Target, a small secreted protein from Fusarium falciforme (possibly one domain of it): MHLIKSILFASLAACSTAMPSRRQTNVLQVQDYAQFQISDGVAGNALQEVAEKFPVEQFRANLAGVSQQDLEILKAARETAEAAETDAGGFNDAIAQVGEDSDDGKALQTGKIKNKVLKLELQVLALQIEQAQGDDNQEKIDEEQQKLDKNVATDKESAGDQSQSVNFQGSSQP

Starting nanobody: DVQLVESGGGLVQPGGSLRLSCAASESISGIYRMAWYRQGPGEQRELVAVIRLSGSINYADSVKGRFTISRDNAKNMVYLLMSNLRPEDTAVYYCNRGPFGPWGQGTQVTVSS

Folding the sequences together gives this model.
Amino acid sequence: MHLIKSILFASLAACSTAMPSRRQTNVLQVQDYAQFQISDGVAGNALQEVAEKFPVEQFRANLAGVSQQDLEILKAARETAEAAETDAGGFNDAIAQVGEDSDDGKALQTGKIKNKVLKLELQVLALQIEQAQGDDNQEKIDEEQQKLDKNVATDKESAGDQSQSVNFQGSSQP
Amino acid sequence: DVQLVESGGGLVQPGGSLRLSCAASESISGIYRMAWYRQGPGEQRELVAVIRLSGSINYADSVKGRFTISRDNAKNMVYLLMSNLRPEDTAVYYCNRGPFGPWGQGTQVTVSS
Repeated sequence: MHLIKSILFASLAACSTAMPSRRQTNVLQVQDYAQFQISDGVAGNALQEVAEKFPVEQFRANLAGVSQQDLEILKAARETAEAAETDAGGFNDAIAQVGEDSDDGKALQTGKIKNKVLKLELQVLALQIEQAQGDDNQEKIDEEQQKLDKNVATDKESAGDQSQSVNFQGSSQP
Repeated sequence: DVQLVESGGGLVQPGGSLRLSCAASESISGIYRMAWYRQGPGEQRELVAVIRLSGSINYADSVKGRFTISRDNAKNMVYLLMSNLRPEDTAVYYCNRGPFGPWGQGTQVTVSS
């Protein structure tokens, strides 16, 4: 209706500046936690390591076009990263078992921070995709971004420290 | 998951020696902590030895001076050299990076009294 009025104004082709985005082809596959975790090695580059495991830049270049399957895989990966922290056999369990103050516990705590960066980056990305596809997520995005920034800073402060992952049984299966 | 396959167990007399091997399916050069555990009949699984990328090693008190853990990152192998074996060393021995599973099949060591 007011597109006709906007056609008069047609340069208001503001409607055309909101052109529907085409969904891209699926680019993610279901992976086990062992394949996408970033907690082995050393601290200091966790955010870059997430970008090596997931095509974060590609998705952010066209958030509206991310396929439903890729979004569901991202969300499942985020949930598995969270479970790797809190569930049986995860980081909290392993740290308690080996001793928080031990060298092994310190390496696991470093790995836990890197795992939080993984979880939070995937969560922010998924919220951004959903927002570009119609949801109102800005308040939640801002909240999770603040948590992400804190954990990225902690990872950078620990640069070069030994980091240890866990044998966690989970996957990015939606 | 990095799969870990234990081997080298067997039946030995007290005072004997065995060398256990743990073959990893993927590189262990980025894995900070590797360890041997054992579980005797009716017992809880217990930590035997730990080796870290830093070179730091720890042993359970019951095996100090008799067992030697080592790792060869280039071959993706972890070893446990067991000397002066005793009947109480009888157990299934497991290699793992952490204190929780999944666990492999393990390798049985039996020390006859």

The site has a helical part, including target Asp93, Ala94, Gln97, Val98, Asp104 and Ala107, and a loop part, including Asp40, Gly41 and the stretch from Gln162 to Gln169. It offers acidic side chains, amides and small nonpolar patches. Both chains are numbered sequentially, without an antibody numbering scheme.

All structures and outcomes here come from comparing computed complexes, not from measurement. Each trial modifies the parent, the best design so far, and is judged against it.

Trial 1 combines Tyr32Ser + Phe100Tyr. In CDR1, Tyr32 rests against target Ala107, Gln162 and Gln164, while Phe100 in CDR3 covers target Gly89, Asp93, Ala94 and Gln97. The pair is predicted to impair binding severely, and no reliable complex emerges. Serine may leave a gap where the ring was, or the new hydroxyl at 100 may fit poorly against the helix.

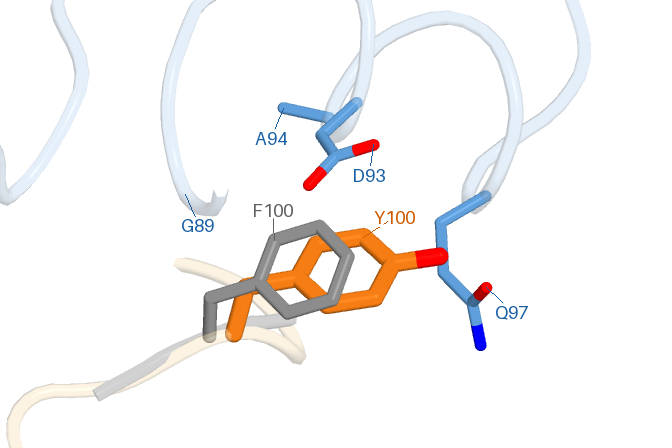
Phe100Tyr overlaid on the parent's pose near target Gly89, Asp93, Ala94 and Gln97, with the old side chain gray, the new one orange and target residues blue. The close-ups each come from a single predicted structure, whose polar contacts are dashed; the text counts only contacts that most of the models share.

Trial 2 makes one substitution, Gly30Asn, where the CDR1 backbone hydrogen-bonds to the backbone of target Gly41. The modelled interaction gets much stronger, and this variant becomes the parent. Asn30 keeps the bond and also nestles against Gly41. A target glycine leaves its backbone exposed, so a modest side chain can probably add contact without crowding it.

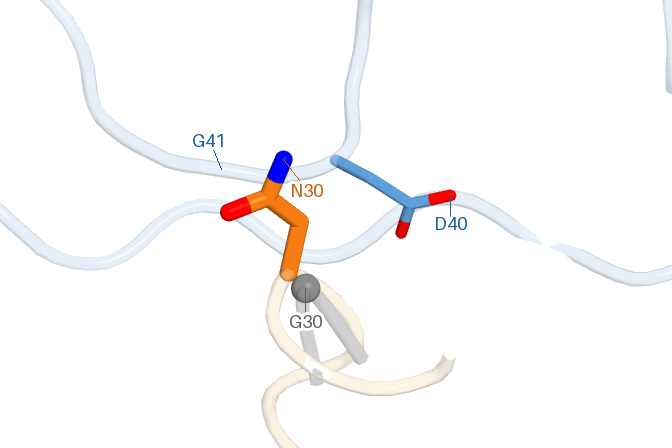
Gly30Asn beside target Asp40 and Gly41.

Trial 3 tests Arg33Met + Leu53Met + Pro99Asn. Arg33 forms a salt bridge with target Asp104, Leu53 in CDR2 grazes target Gln162, and Pro99 lies against target Ala94, Gln97 and Val98. The calculation strongly disfavors the set and cannot place the nanobody with confidence. Methionine cannot pair with a carboxylate, and asparagine lacks proline's rigid nonpolar ring, so either loss could be responsible.

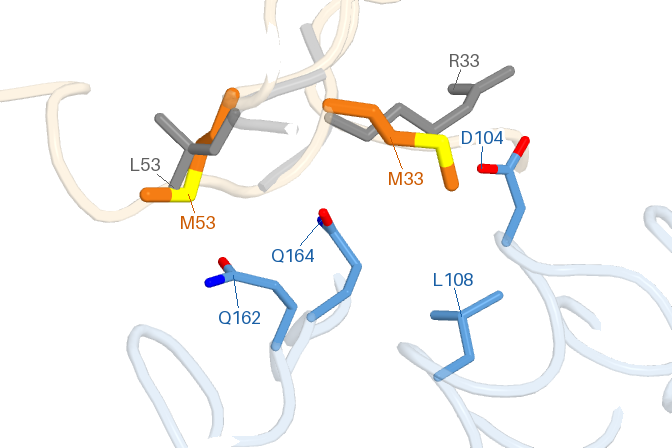
Arg33Met and Leu53Met with target Asp104, Leu108, Gln162 and Gln164.

Trial 4 introduces Asn30Tyr + Gly101Ser + Pro102Gln. Asn30 sits on target Gly41, Gly101 brushes target Asn167, and Pro102 contacts target Asn167 and Gln169. This variant is expected to be a far weaker binder, with an uncertain pose. Tyrosine may be too bulky beside Gly41, or replacing glycine and proline may reshape the end of CDR3.

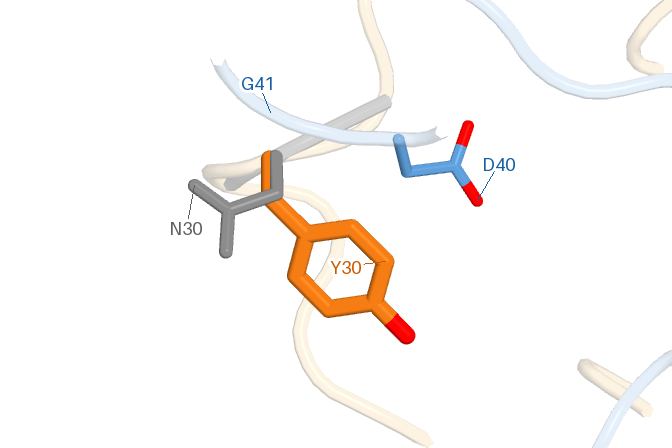
Asn30Tyr superimposed on the parent's pose near target Asp40 and Gly41.

Trial 5 is Tyr32Phe, which removes the hydroxyl from the ring lying on target Ala107, Gln162 and Gln164. Predicted binding is essentially unchanged, so the parent stays. Phe32 touches the same residues and keeps the backbone hydrogen bond to Gln164, suggesting that the hydroxyl contributes little.

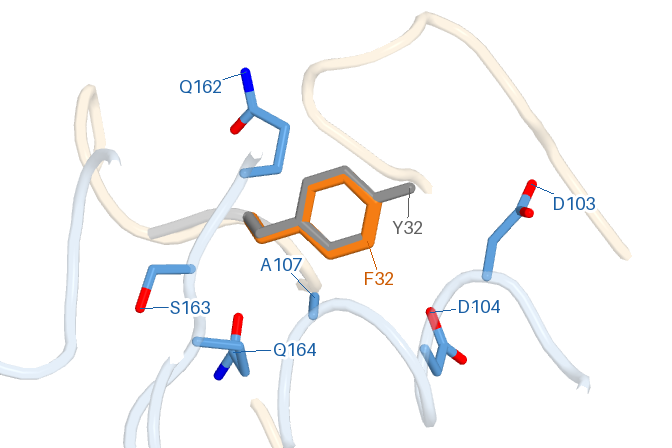
Tyr32Phe among target Asp104, Ala107, Gln162 and Gln164.

Trial 6 brings together Leu53Thr + Arg97His + Pro99Asn. Leu53 only skims target Gln162, Arg97 makes a salt bridge with target Asp40 and lies along Ser165 and Asn167, and Pro99 meets the helix at target Ala94, Gln97 and Val98. The combination is computed to be highly unfavorable and yields no dependable pose. Histidine is shorter than arginine and mostly neutral, so it probably cannot sustain the salt bridge, though losing the proline may also matter.

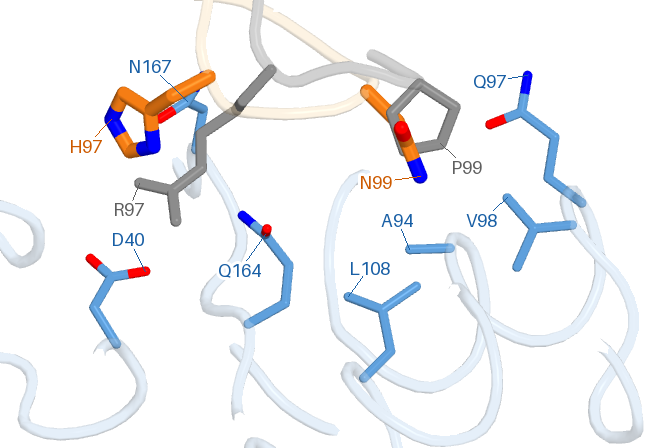
Arg97His and Pro99Asn with target Asp40, Ala94, Gln97, Val98 and Asn167.

Trial 7 alters CDR2 with Leu53Arg + Ser54Thr. Leu53 has marginal contact with target Gln162, and Ser54 has no consistent partner. The modelled interaction gets weaker, and the parent is retained. Arg53 hydrogen-bonds to the backbone of target Gly41 and Thr54 meets Gln162, while binder Phe100 loses a backbone hydrogen bond to target Asn167. These mixed changes do not clearly explain the decline.

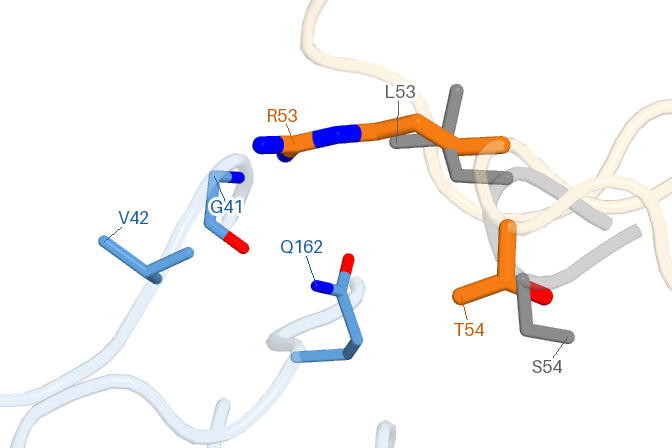
Leu53Arg and Ser54Thr near target Gly41, Val42 and Gln162.

Trial 8 applies Tyr32Lys + Arg33His to the ring on target Ala107, Gln162 and Gln164 and the arginine paired with target Asp104. Binding is predicted to suffer greatly, and the nanobody finds no convincing position. Lysine brings a positive charge next door, but that apparently cannot make up for changing both the flat ring and the arginine.

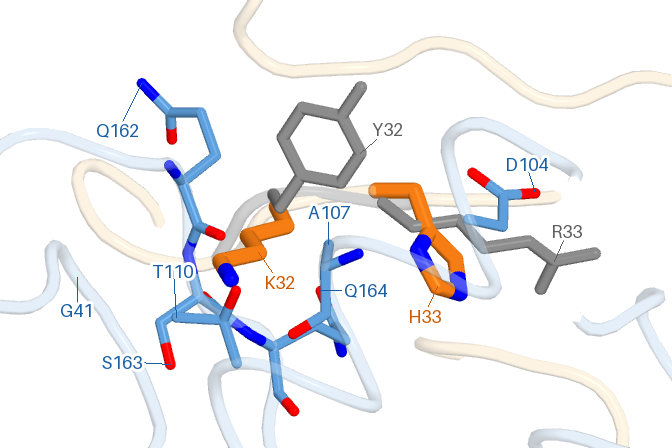
Tyr32Lys and Arg33His laid onto the parent's pose near target Asp104, Ala107, Gln162 and Gln164.

Trial 9 combines Val50Ala + Gly98Lys + Pro102Lys. Val50 is at the fringe of target Asp104, Gly98 just reaches target Asn167, and Pro102 rests on Asn167 and Gln169. The set is heavily disfavored by the calculation, with no trustworthy complex to inspect. Long lysines may crowd the neutral target loop or distort CDR3, so an acidic site need not welcome positive charge everywhere.

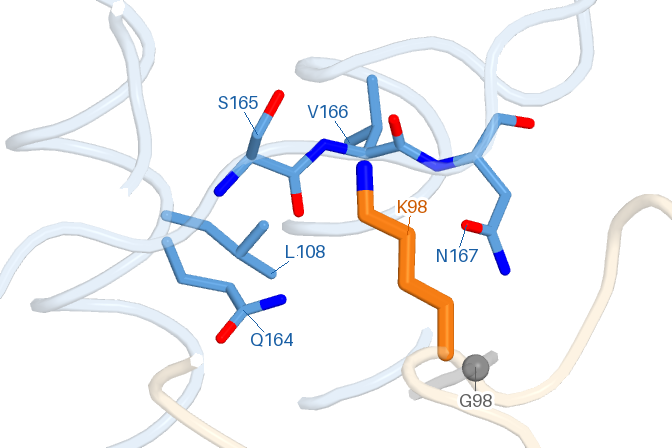
Gly98Lys overlaid on the parent's pose beside target Gln164, Ser165, Val166 and Asn167.

Trial 10 tests Glu26Met + Tyr32Phe + Gly98Asn. Glu26 in CDR1 has no regular target contact, Tyr32 lies on target Ala107, Gln162 and Gln164, and Gly98 lightly touches target Asn167. The variant is expected to be a stronger binder and becomes the parent, carrying all three substitutions.

Asn98 now lies against target Asn167 and hydrogen-bonds to its backbone, Met26 grazes target Ala34, and Phe32 keeps the ring's contacts. Binder Asp1 and Arg97 gain hydrogen bonds to target Asp32 and Ser165, respectively, while binder Asn96 and Phe100 lose theirs to Asn167. Since Tyr32Phe alone was neutral, the gain plausibly comes from the new amide at 98, from removing a negative charge at 26, or both.

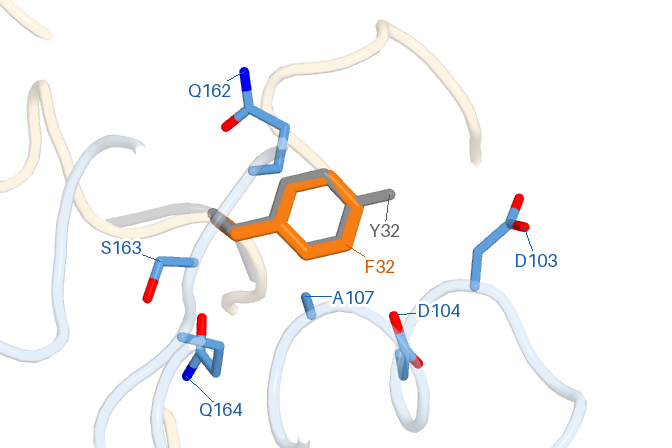
Tyr32Phe with target Asp103, Asp104, Ala107, Gln162 and Gln164.

Trial 11 makes Arg33Lys + Arg97Tyr + Asn98Trp. The arginines pair with target Asp104 and Asp40, respectively, and Asn98 bonds to the backbone of target Asn167. The modelled interaction gets far weaker and the pose becomes unreliable. Lysine keeps the charge but not arginine's hydrogen-bonding geometry, tyrosine gives up the charge, and tryptophan may not fit. Any of these could contribute.

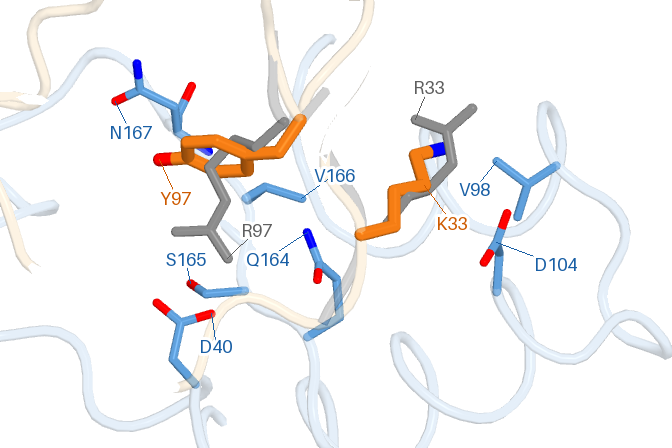
Arg33Lys and Arg97Tyr superimposed on the parent's pose near target Asp40, Asp104, Ser165 and Asn167.

Trial 12 pairs Phe32Tyr + Asn98Glu, changing the ring beside target Ala107, Gln162 and Gln164 and the amide on target Asn167. The result is computed to be very unfavorable. Glu98 still bonds to the Asn167 backbone and also touches target Val166, but Tyr32 lacks the backbone bond to Gln164, and binder Pro99 loses contact with target Ala94. Tyrosine and phenylalanine were interchangeable earlier, so the likelier cause is a new negative charge facing an acidic target.

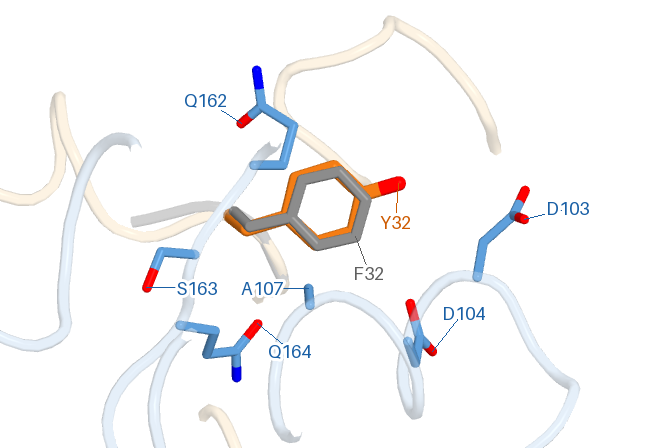
Phe32Tyr among target Asp104, Ala107, Gln162 and Gln164.

Trial 13 applies Leu53Arg + Ser54Thr to the current parent, where Leu53 again grazes target Gln162 and Ser54 has no lasting contact. The pair is predicted to improve binding and is carried forward. Arg53 lies against target Gly41, hydrogen-bonding to its backbone and to Gln162, which Thr54 also touches. Binder Arg97 gains a backbone bond to target Gln164, while Asn30 loses contact with target Asp40. Arginine's reach now seems to bridge two target loops. The same pair was disfavored in trial 7, so its value appears to depend on the surrounding sequence.

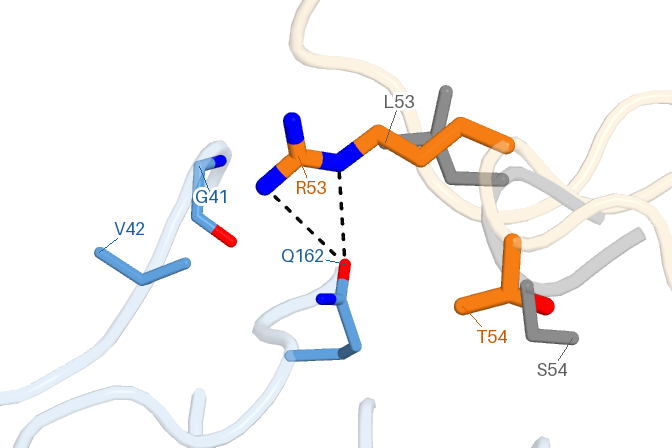
Leu53Arg and Ser54Thr with target Gly41, Val42 and Gln162.

Trial 14 introduces Phe32Met + Arg53Phe. Phe32 contacts target Asp104, Ala107, Gln162 and Gln164, and Arg53 links target Gly41 and Gln162. The calculation disfavors this variant by a wide margin and settles on no clear pose. Flexible methionine may be a poor replacement for a flat ring, and phenylalanine cannot supply arginine's side-chain hydrogen bonds.

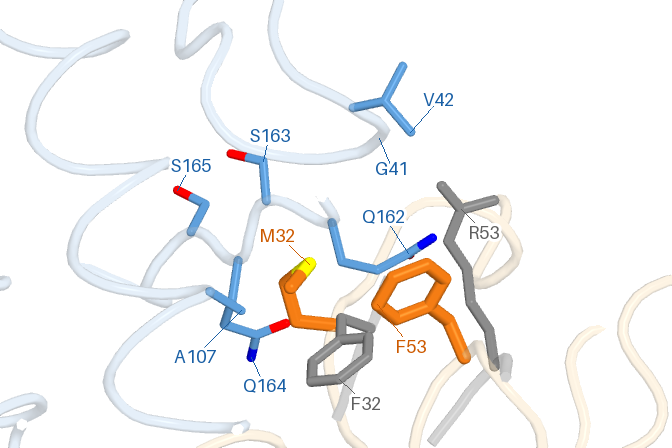
Phe32Met and Arg53Phe laid onto the parent's pose near target Gly41, Ala107, Gln162 and Gln164.

Trial 15 combines Asn30His + Phe32Gly + Arg33Met. These CDR1 residues meet target Gly41, the patch around Ala107, and Asp104, respectively. A much weaker binder is expected, and its placement is uncertain. Removing the ring and the salt bridge together probably strips CDR1 of much of its hold, leaving the effect of histidine unknown.

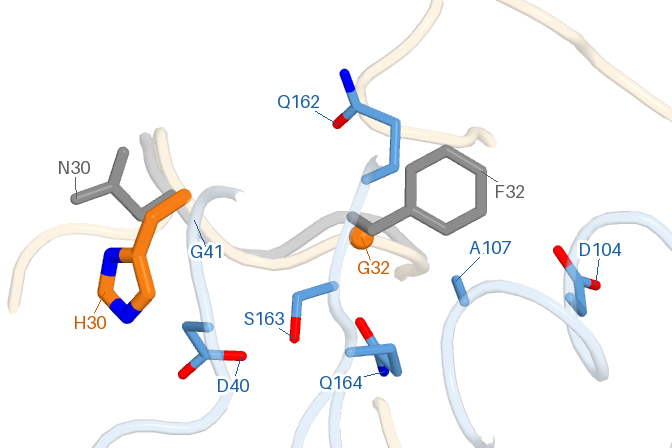
Phe32Gly and Asn30His overlaid on the parent's pose near target Asp40, Gly41, Ala107 and Gln164.

The best design overall comes from trial 13 and carries Glu26Met + Gly30Asn + Tyr32Phe + Leu53Arg + Ser54Thr + Gly98Asn. It is predicted to bind far better than the starting nanobody, with a confidently modelled interface.

Final nanobody: DVQLVESGGGLVQPGGSLRLSCAASMSISNIFRMAWYRQGPGEQRELVAVIRRTGSINYADSVKGRFTISRDNAKNMVYLLMSNLRPEDTAVYYCNRNPFGPWGQGTQVTVSS

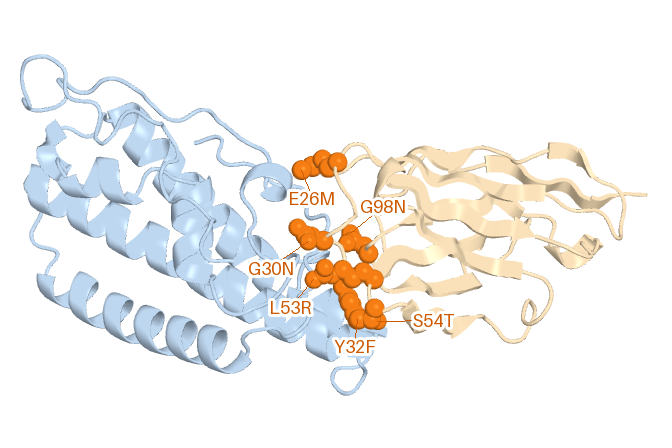
The whole final complex, with the target pale blue, the binder pale orange and side chains that differ from the start as orange spheres.

Against this target, the predictions favor arginines placed to meet its aspartates: binder Arg33 and Arg52 at Asp104, and Arg97 at Asp40. They favor an aromatic ring at binder position 32, against target Ala107, Gln162 and Gln164, and retain nonpolar Pro99 and Phe100 on the helix around target Ala94. Along the target's loops they favor side chains that can hydrogen-bond and fit closely: Asn30 at Gly41, Asn98 at Asn167 and, in the right background, Arg53 with Thr54 at Gly41 and Gln162. Of these gains, only Asn30 was tested alone.

The predictions discourage replacing Arg33 or Arg97, losing the ring at 32, exchanging the prolines at 99 and 102, and putting a charged or bulky residue at 98. Because these warnings come from combined substitutions, they mark risky positions without proving each change harmful on its own.